Designing a minibinder for a Polyangiaceae thioredoxin family protein

Target sequence: MVRPLVHATFAAVLLNLAACSKEAPHVTNDPAARSQTKDTARIEWIKAPAGEDAAAVVKRELERAHADKKTLLVYVGATWCEPCTRFHEAAERGELDGVFPNLRLVEFDLDVDAERLAKAGYASKMIPLFAVPSENGTSSSKHIEGSIKGEGAVMNLRNRLKPLIDTATSR

Starting binder: PRVYEFTVPASRLSPALRRALRRLDQGGLTLEEQEAVGREVLRAIAPENPEAAELLAALRRRRYAFDYTRDPAGRLRFVFAERN

The predicted pose of the binder on its target:
Amino acid sequence: MVRPLVHATFAAVLLNLAACSKEAPHVTNDPAARSQTKDTARIEWIKAPAGEDAAAVVKRELERAHADKKTLLVYVGATWCEPCTRFHEAAERGELDGVFPNLRLVEFDLDVDAERLAKAGYASKMIPLFAVPSENGTSSSKHIEGSIKGEGAVMNLRNRLKPLIDTATSR
Amino acid sequence: PRVYEFTVPASRLSPALRRALRRLDQGGLTLEEQEAVGREVLRAIAPENPEAAELLAALRRRRYAFDYTRDPAGRLRFVFAERN
Repeated sequence: MVRPLVHATFAAVLLNLAACSKEAPHVTNDPAARSQTKDTARIEWIKAPAGEDAAAVVKRELERAHADKKTLLVYVGATWCEPCTRFHEAAERGELDGVFPNLRLVEFDLDVDAERLAKAGYASKMIPLFAVPSENGTSSSKHIEGSIKGEGAVMNLRNRLKPLIDTATSR
Repeated sequence: PRVYEFTVPASRLSPALRRALRRLDQGGLTLEEQEAVGREVLRAIAPENPEAAELLAALRRRRYAFDYTRDPAGRLRFVFAERN
């Protein structure tokens, strides 16, 4: 199946459309607009293009993230995965705004991308997977995988992502 | 890829199976172990659900990922998604 539209449906595409509001700027109701810099920065999602080697995609996006002063992690999830869905929805709703101001995720699907992920060293025993890439785009083996289910899932991941990101930033 | 969904009350499952679901809730299962729990769920509901029996038979040739949620009434909503 070359149709990743299911993943694009819950990917950040809809989030980007919200930024195109044509509401008149004559409404001065939002003093919070001034605080929507680093404190409200959203996680950036890059959907991995189909049919391309995973290490090549990751290496390219890592170079782009570095140029943009962002930290790149590899994300692997699935549409049936409950904690994956919770994390995606929390980010989409703004619940993680400002929590990870410099984070970019290159997103793969566990099922659709299984072969190319394994070839690049991103096989995992649990999802969601957040993995630190090596310079050449293959896995560095530093990662977190899996979460609890339910209302605690997002906080579980948030707490474990911070040290992982610190590791990725410090090399 | 084929998806199956089943909704049943928690009382339909044995205590052992409910314990396995709690381990899944706590992040204590690998994907392989989670699939095994899904097989046990199917075995539990197949006697009264022909579609679950059909899926259980299909597992001899195809892998299905398994997860679950609770609906607003507190029933267990099982999802099985075909893997390649």

All structures and binding outcomes here are computed, not measured.

1. Q: What does V to I at binder position 79 do? A: It is predicted to strengthen binding, and this design becomes the current lead. On the binder's third strand, I79 only grazes target W80, as V79 did, but binder L31 now also rests against target I127. The larger side chain may help indirectly, by adjusting the binder's packing.

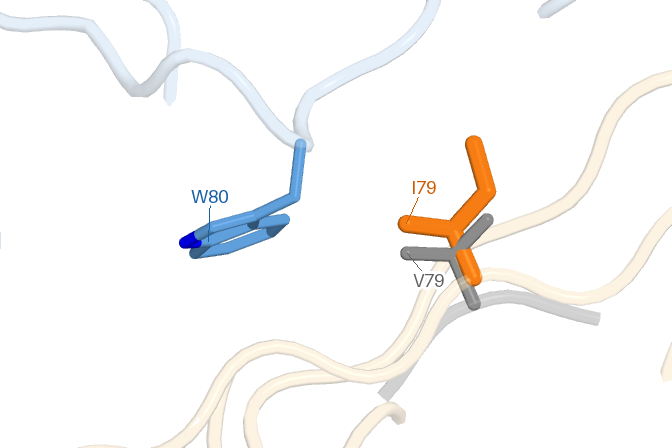
V to I at position 79 near target W80, with the old side chain gray, the new one orange and target residues blue. Here and below, any dashes link polar atoms that lie close in one sampled model; the text follows the consensus of the predictions, so the two can differ.

2. Q: What about L to F at position 24 with D to Q at 25, in the first helix? A: Predicted binding weakens sharply, so the lead stands. F24 still lies against target K149, but position 25 loses its backbone hydrogen bond to that lysine, as does binder Y68. Binder D67 loses its contacts with target W80 and the E82 backbone. Either mutation could be responsible.

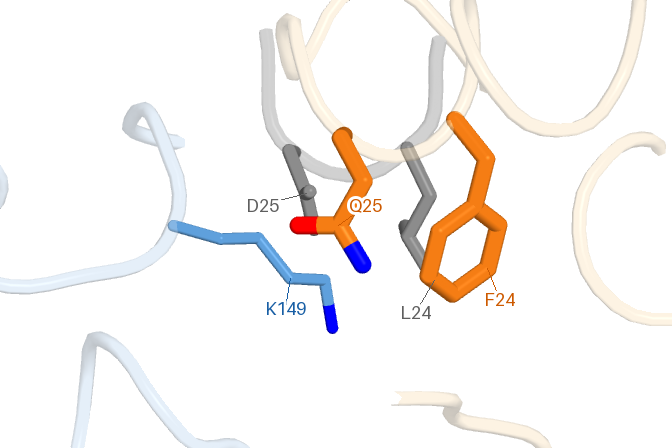
L to F at position 24 and D to Q at 25, with target K149.

3. Q: How do Q to L at position 26 and G to Y at 27 fare? A: They are predicted to weaken binding greatly and are dropped. G27, in the loop after the first helix, sat lightly against target M126, S147 and I148. Both new residues only brush I148, the binder shifts, and its L31 leaves target M126 and I127. The tyrosine may lack room, though it is not tested alone.

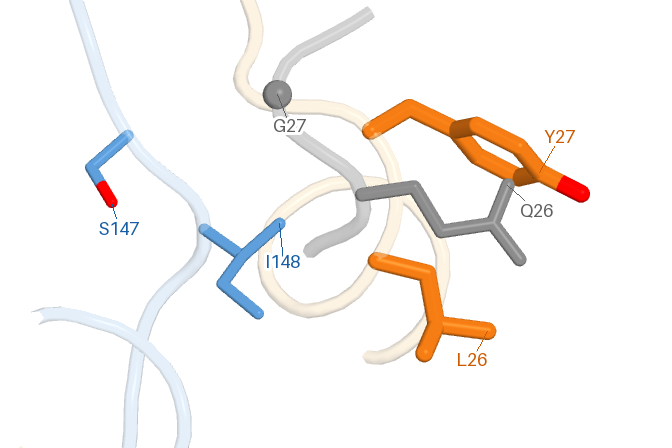
Q to L at position 26 and G to Y at 27, with target S147 and I148.

4. Q: What follows from L to Y at position 31, in the second helix? A: Modelled binding is much weaker, and leucine stays. L31 nestled among target W80, L110, K125, M126 and I127. Tyrosine gains a hydrogen bond to the target's S124 backbone but gives up M126 and I127, while binder D67 slips off W80. This largely hydrophobic site seems to suit a compact, branched side chain better than a long polar ring.

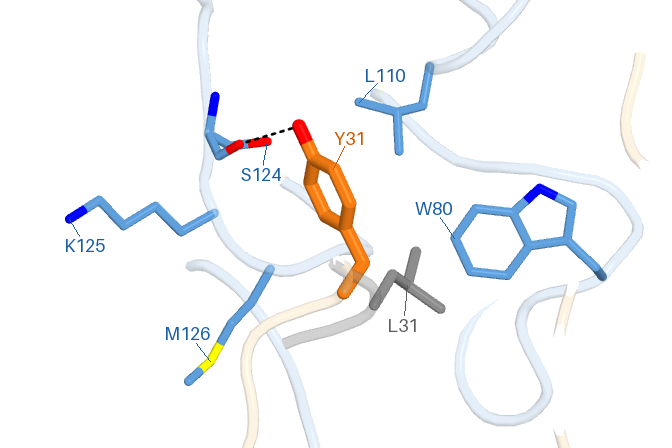
L to Y at position 31 among target W80, L110 and S124 to M126, with the old binder overlaid on the new pose.

5. Q: And P to Q at position 1 with A to G at 65? A: The pair is predicted to strengthen binding, and both mutations enter the lead. The terminal proline had no lasting contact, whereas Q1, with its flexible amide side chain, hydrogen-bonds to target T79 and D111. On the second strand, removing the methyl at 65 leaves only a faint contact with target W80. The new bonds are the likelier benefit.

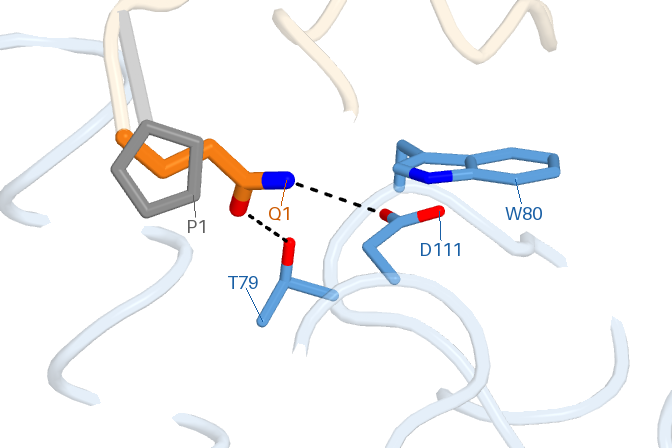
P to Q at position 1 near target T79, W80 and D111, with the old binder overlaid on the new pose.

6. Q: What happens with G to A at position 65 and I to G at 79? A: Predicted binding falls steeply, and the lead is kept. Both positions used to graze target W80, but this design has no reliable placement, so its contacts cannot be read. Glycine at 79 may loosen the strand and leave a gap in the binder's packing.

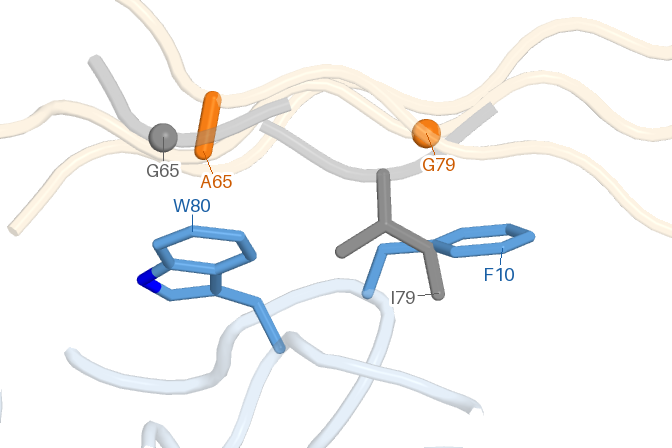
G to A at position 65 and I to G at 79, with target F10 and W80.

7. Q: What is the effect of E to Y at position 51 and R to N at 83? A: Together they are predicted to weaken binding severely and are discarded. Again, no dependable pose emerges. E51, in the third helix, had no stable target contact, while R83, near the binder's end, formed a salt bridge with target D111. Short, neutral asparagine cannot replace that charge pairing, a plausible cause.

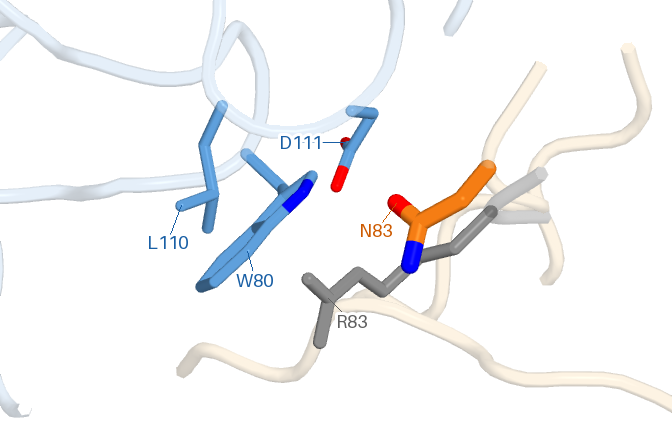
R to N at position 83 near target W80, L110 and D111, with the variant overlaid on the earlier pose.

8. Q: How does G to L at position 27 compare? A: It is predicted to weaken binding, so glycine remains. Leucine presses against target G146 and S147, replacing light contacts with M126, S147 and I148. Closer contact brings no benefit here, perhaps because this loop needs glycine's small size or backbone freedom.

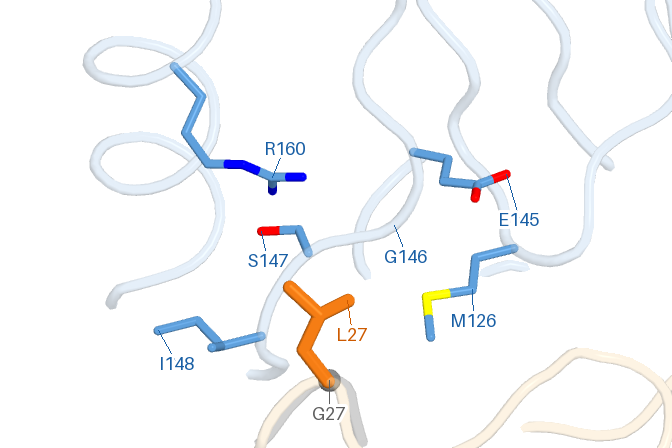
G to L at position 27, with target M126, E145 to I148 and R160.

9. Q: What comes of G to Y at position 27 with D to Q at 67? A: Computed binding is far weaker, leaving the lead unchanged. On the second strand, neutral Q67 still bonds to the target's E82 backbone but loses the K149 salt bridge and the W80 contact. Y27 merely skims target I148. The binder shifts, its D25 loses the bond to K149, and its L31 leaves target L110 and M126. Both lost charge and added bulk may contribute.

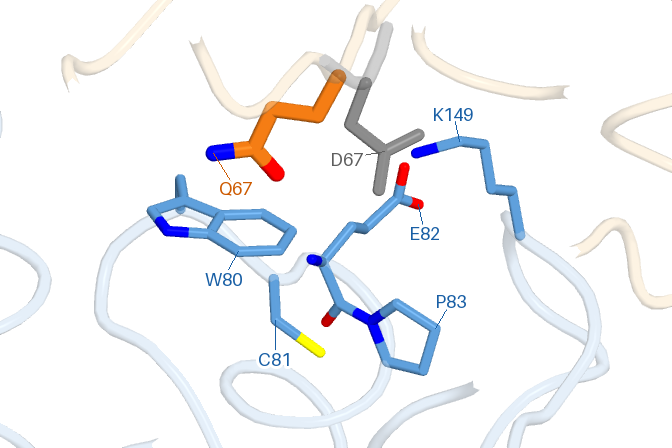
D to Q at position 67, with target W80 to P83 and K149.

10. Q: What does G to A at position 65 do alone? A: Predicted binding hardly changes, and the lead keeps G65. Alanine restores contact with target W80, while binder R83 packs less against target D111 but retains its salt bridge. This points to Q1 for the gain in design 5, and to glycine at 79 for the loss in design 6.

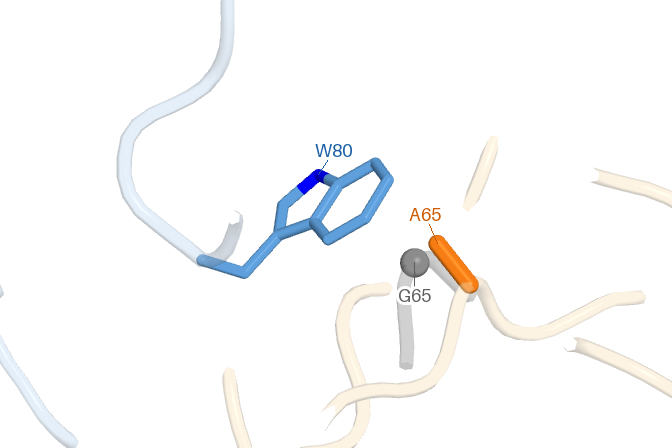
G to A at position 65, with target W80.

11. Q: What about Y to E at position 68, on the second strand? A: The mutation is predicted to weaken binding markedly and is not kept. Y68 lay against target K149 and bonded to it through its own backbone. The binder now docks differently, with E68 just reaching target M126. Although glutamate could pair with lysine, the ring's packing appears more useful.

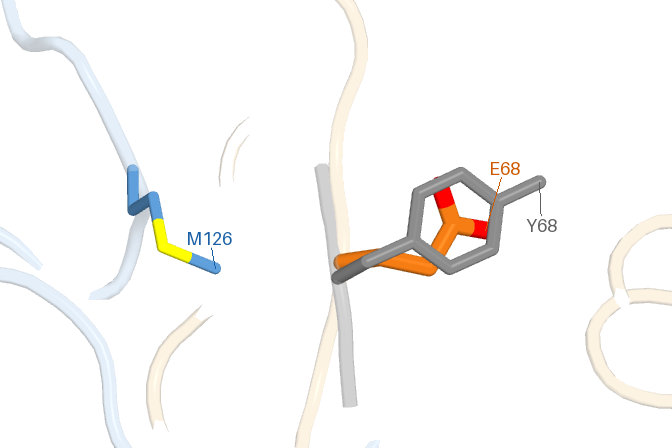
Y to E at position 68 near target M126, with the old binder overlaid on the new pose.

12. Q: How does the design respond to E to A at both positions 48 and 51? A: Binding is predicted to stay about level, and the lead holds. Neither loop position 48 nor helix position 51 has a persistent target contact before or after, so these charges seem dispensable.

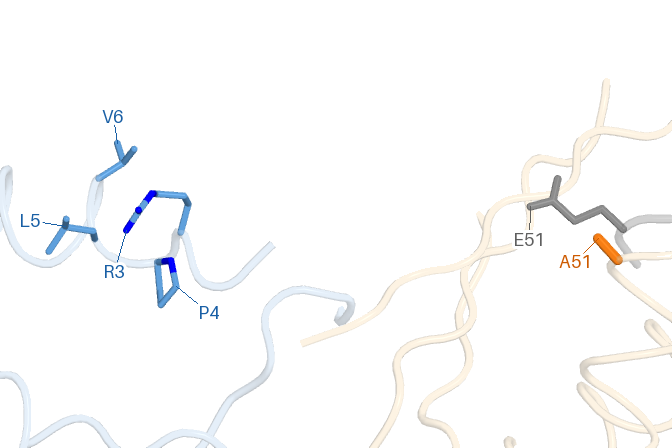
E to A at position 51, with target R3 to V6.

13. Q: And E to V at position 51 with F to V at 78? A: The prediction shows little difference, so neither is adopted. With old or new side chains, position 51 and third-strand position 78 make no regular contact with the target, which probably explains the tolerance.

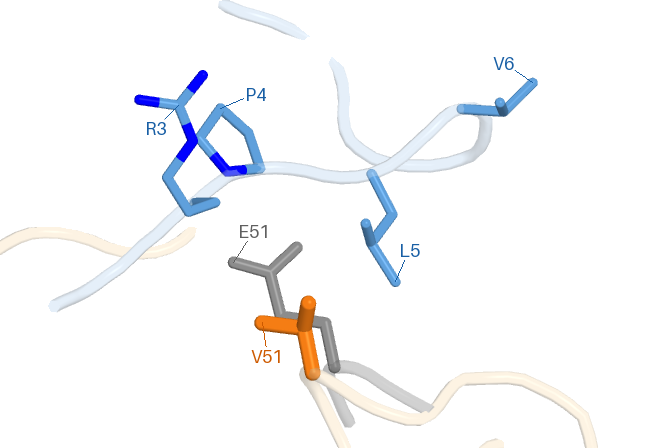
E to V at position 51, with target R3 to V6.

14. Q: What do F to W at position 66 and A to L at 81 bring? A: They are predicted to weaken binding and are set aside. On the second and third strands, W66 still only grazes target W80, and L81 rests on it as alanine did. Binder Q1 loses its bond to target T79. The extra bulk may nudge the binder's terminus away.

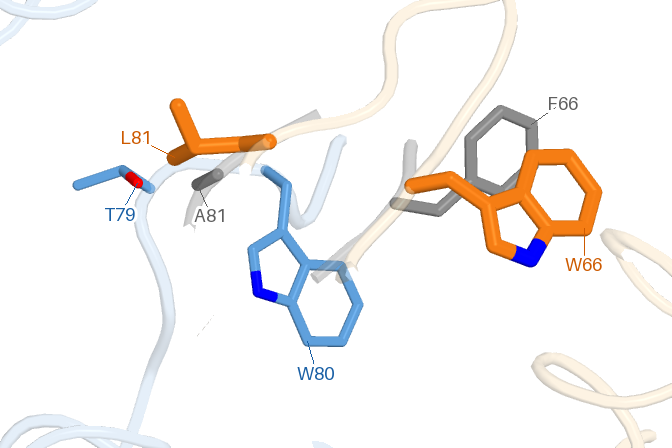
F to W at position 66 and A to L at 81, with target T79 and W80.

15. Q: What results from E to F at position 48 and G to L at 65? A: Expected binding drops heavily, and the lead stays. Position 48 still makes no sustained target contact. L65 sits against target W80, but binder Q1 loses target T79 and binder R83 loses D111, salt bridge included. Leucine may crowd a spot where glycine or alanine fits, though F48 cannot be ruled out.

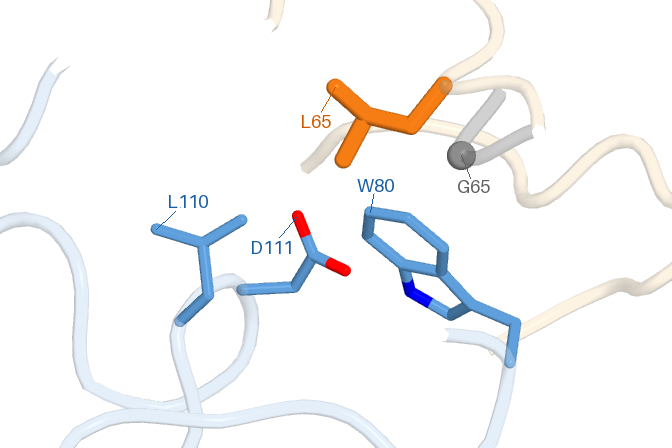
G to L at position 65, with target W80, L110 and D111.

16. Q: How do D to S at position 25 and E to H at 51 fare? A: Predicted binding is essentially unchanged, and neither is carried forward. S25 keeps the backbone bond to target K149 and packs against it. Binder D67 gains packing there too, while binder Y68 loses its bond. Position 25 thus seems not to need a charge. H51 remains without a steady contact, and the tolerance there makes the loss of R83 the likelier problem in design 7.

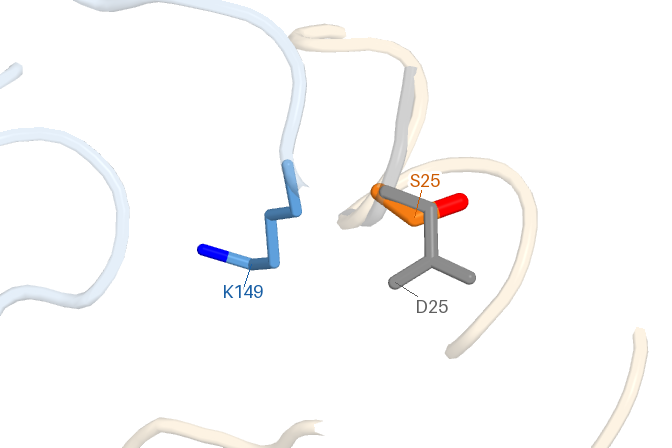
D to S at position 25, with target K149.

The best overall is design 5, predicted to bind far more strongly than the start. It carries P to Q at position 1, A to G at 65 and V to I at 79.

Final binder: QRVYEFTVPASRLSPALRRALRRLDQGGLTLEEQEAVGREVLRAIAPENPEAAELLAALRRRRYGFDYTRDPAGRLRFIFAERN

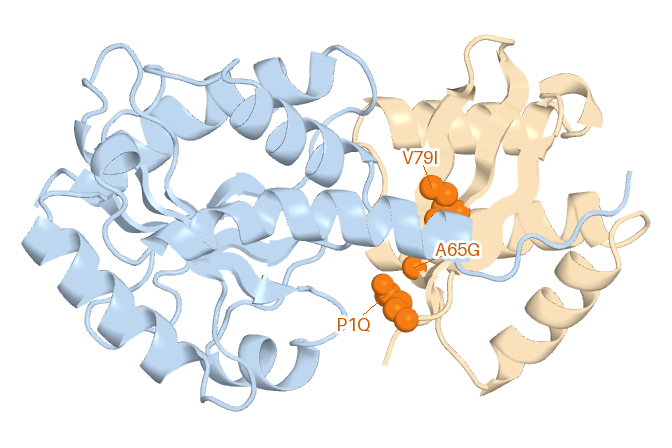
The whole final complex, with the target pale blue, the binder pale orange and side chains that differ from the start as orange spheres.

The predictions favor a binder with leucine at 31, fitted among target W80, L110, K125, M126 and I127. Around target K149, they favor an acidic residue at binder position 67, an aromatic ring at 68, and aspartate or serine at 25 with its backbone bond intact. Near target T79 and D111, glutamine at 1 supplies hydrogen bonds and arginine at 83 a salt bridge to D111, though the evidence for both 67 and 83 comes from paired mutations.

They also favor glycine at 27, glycine or alanine at 65, and isoleucine at 79, while positions 48, 51 and 78 tolerate some change. They disfavor emptying position 79, and adding bulk at 27, at 31 or on the strands facing target W80 at 65, 66 and 81.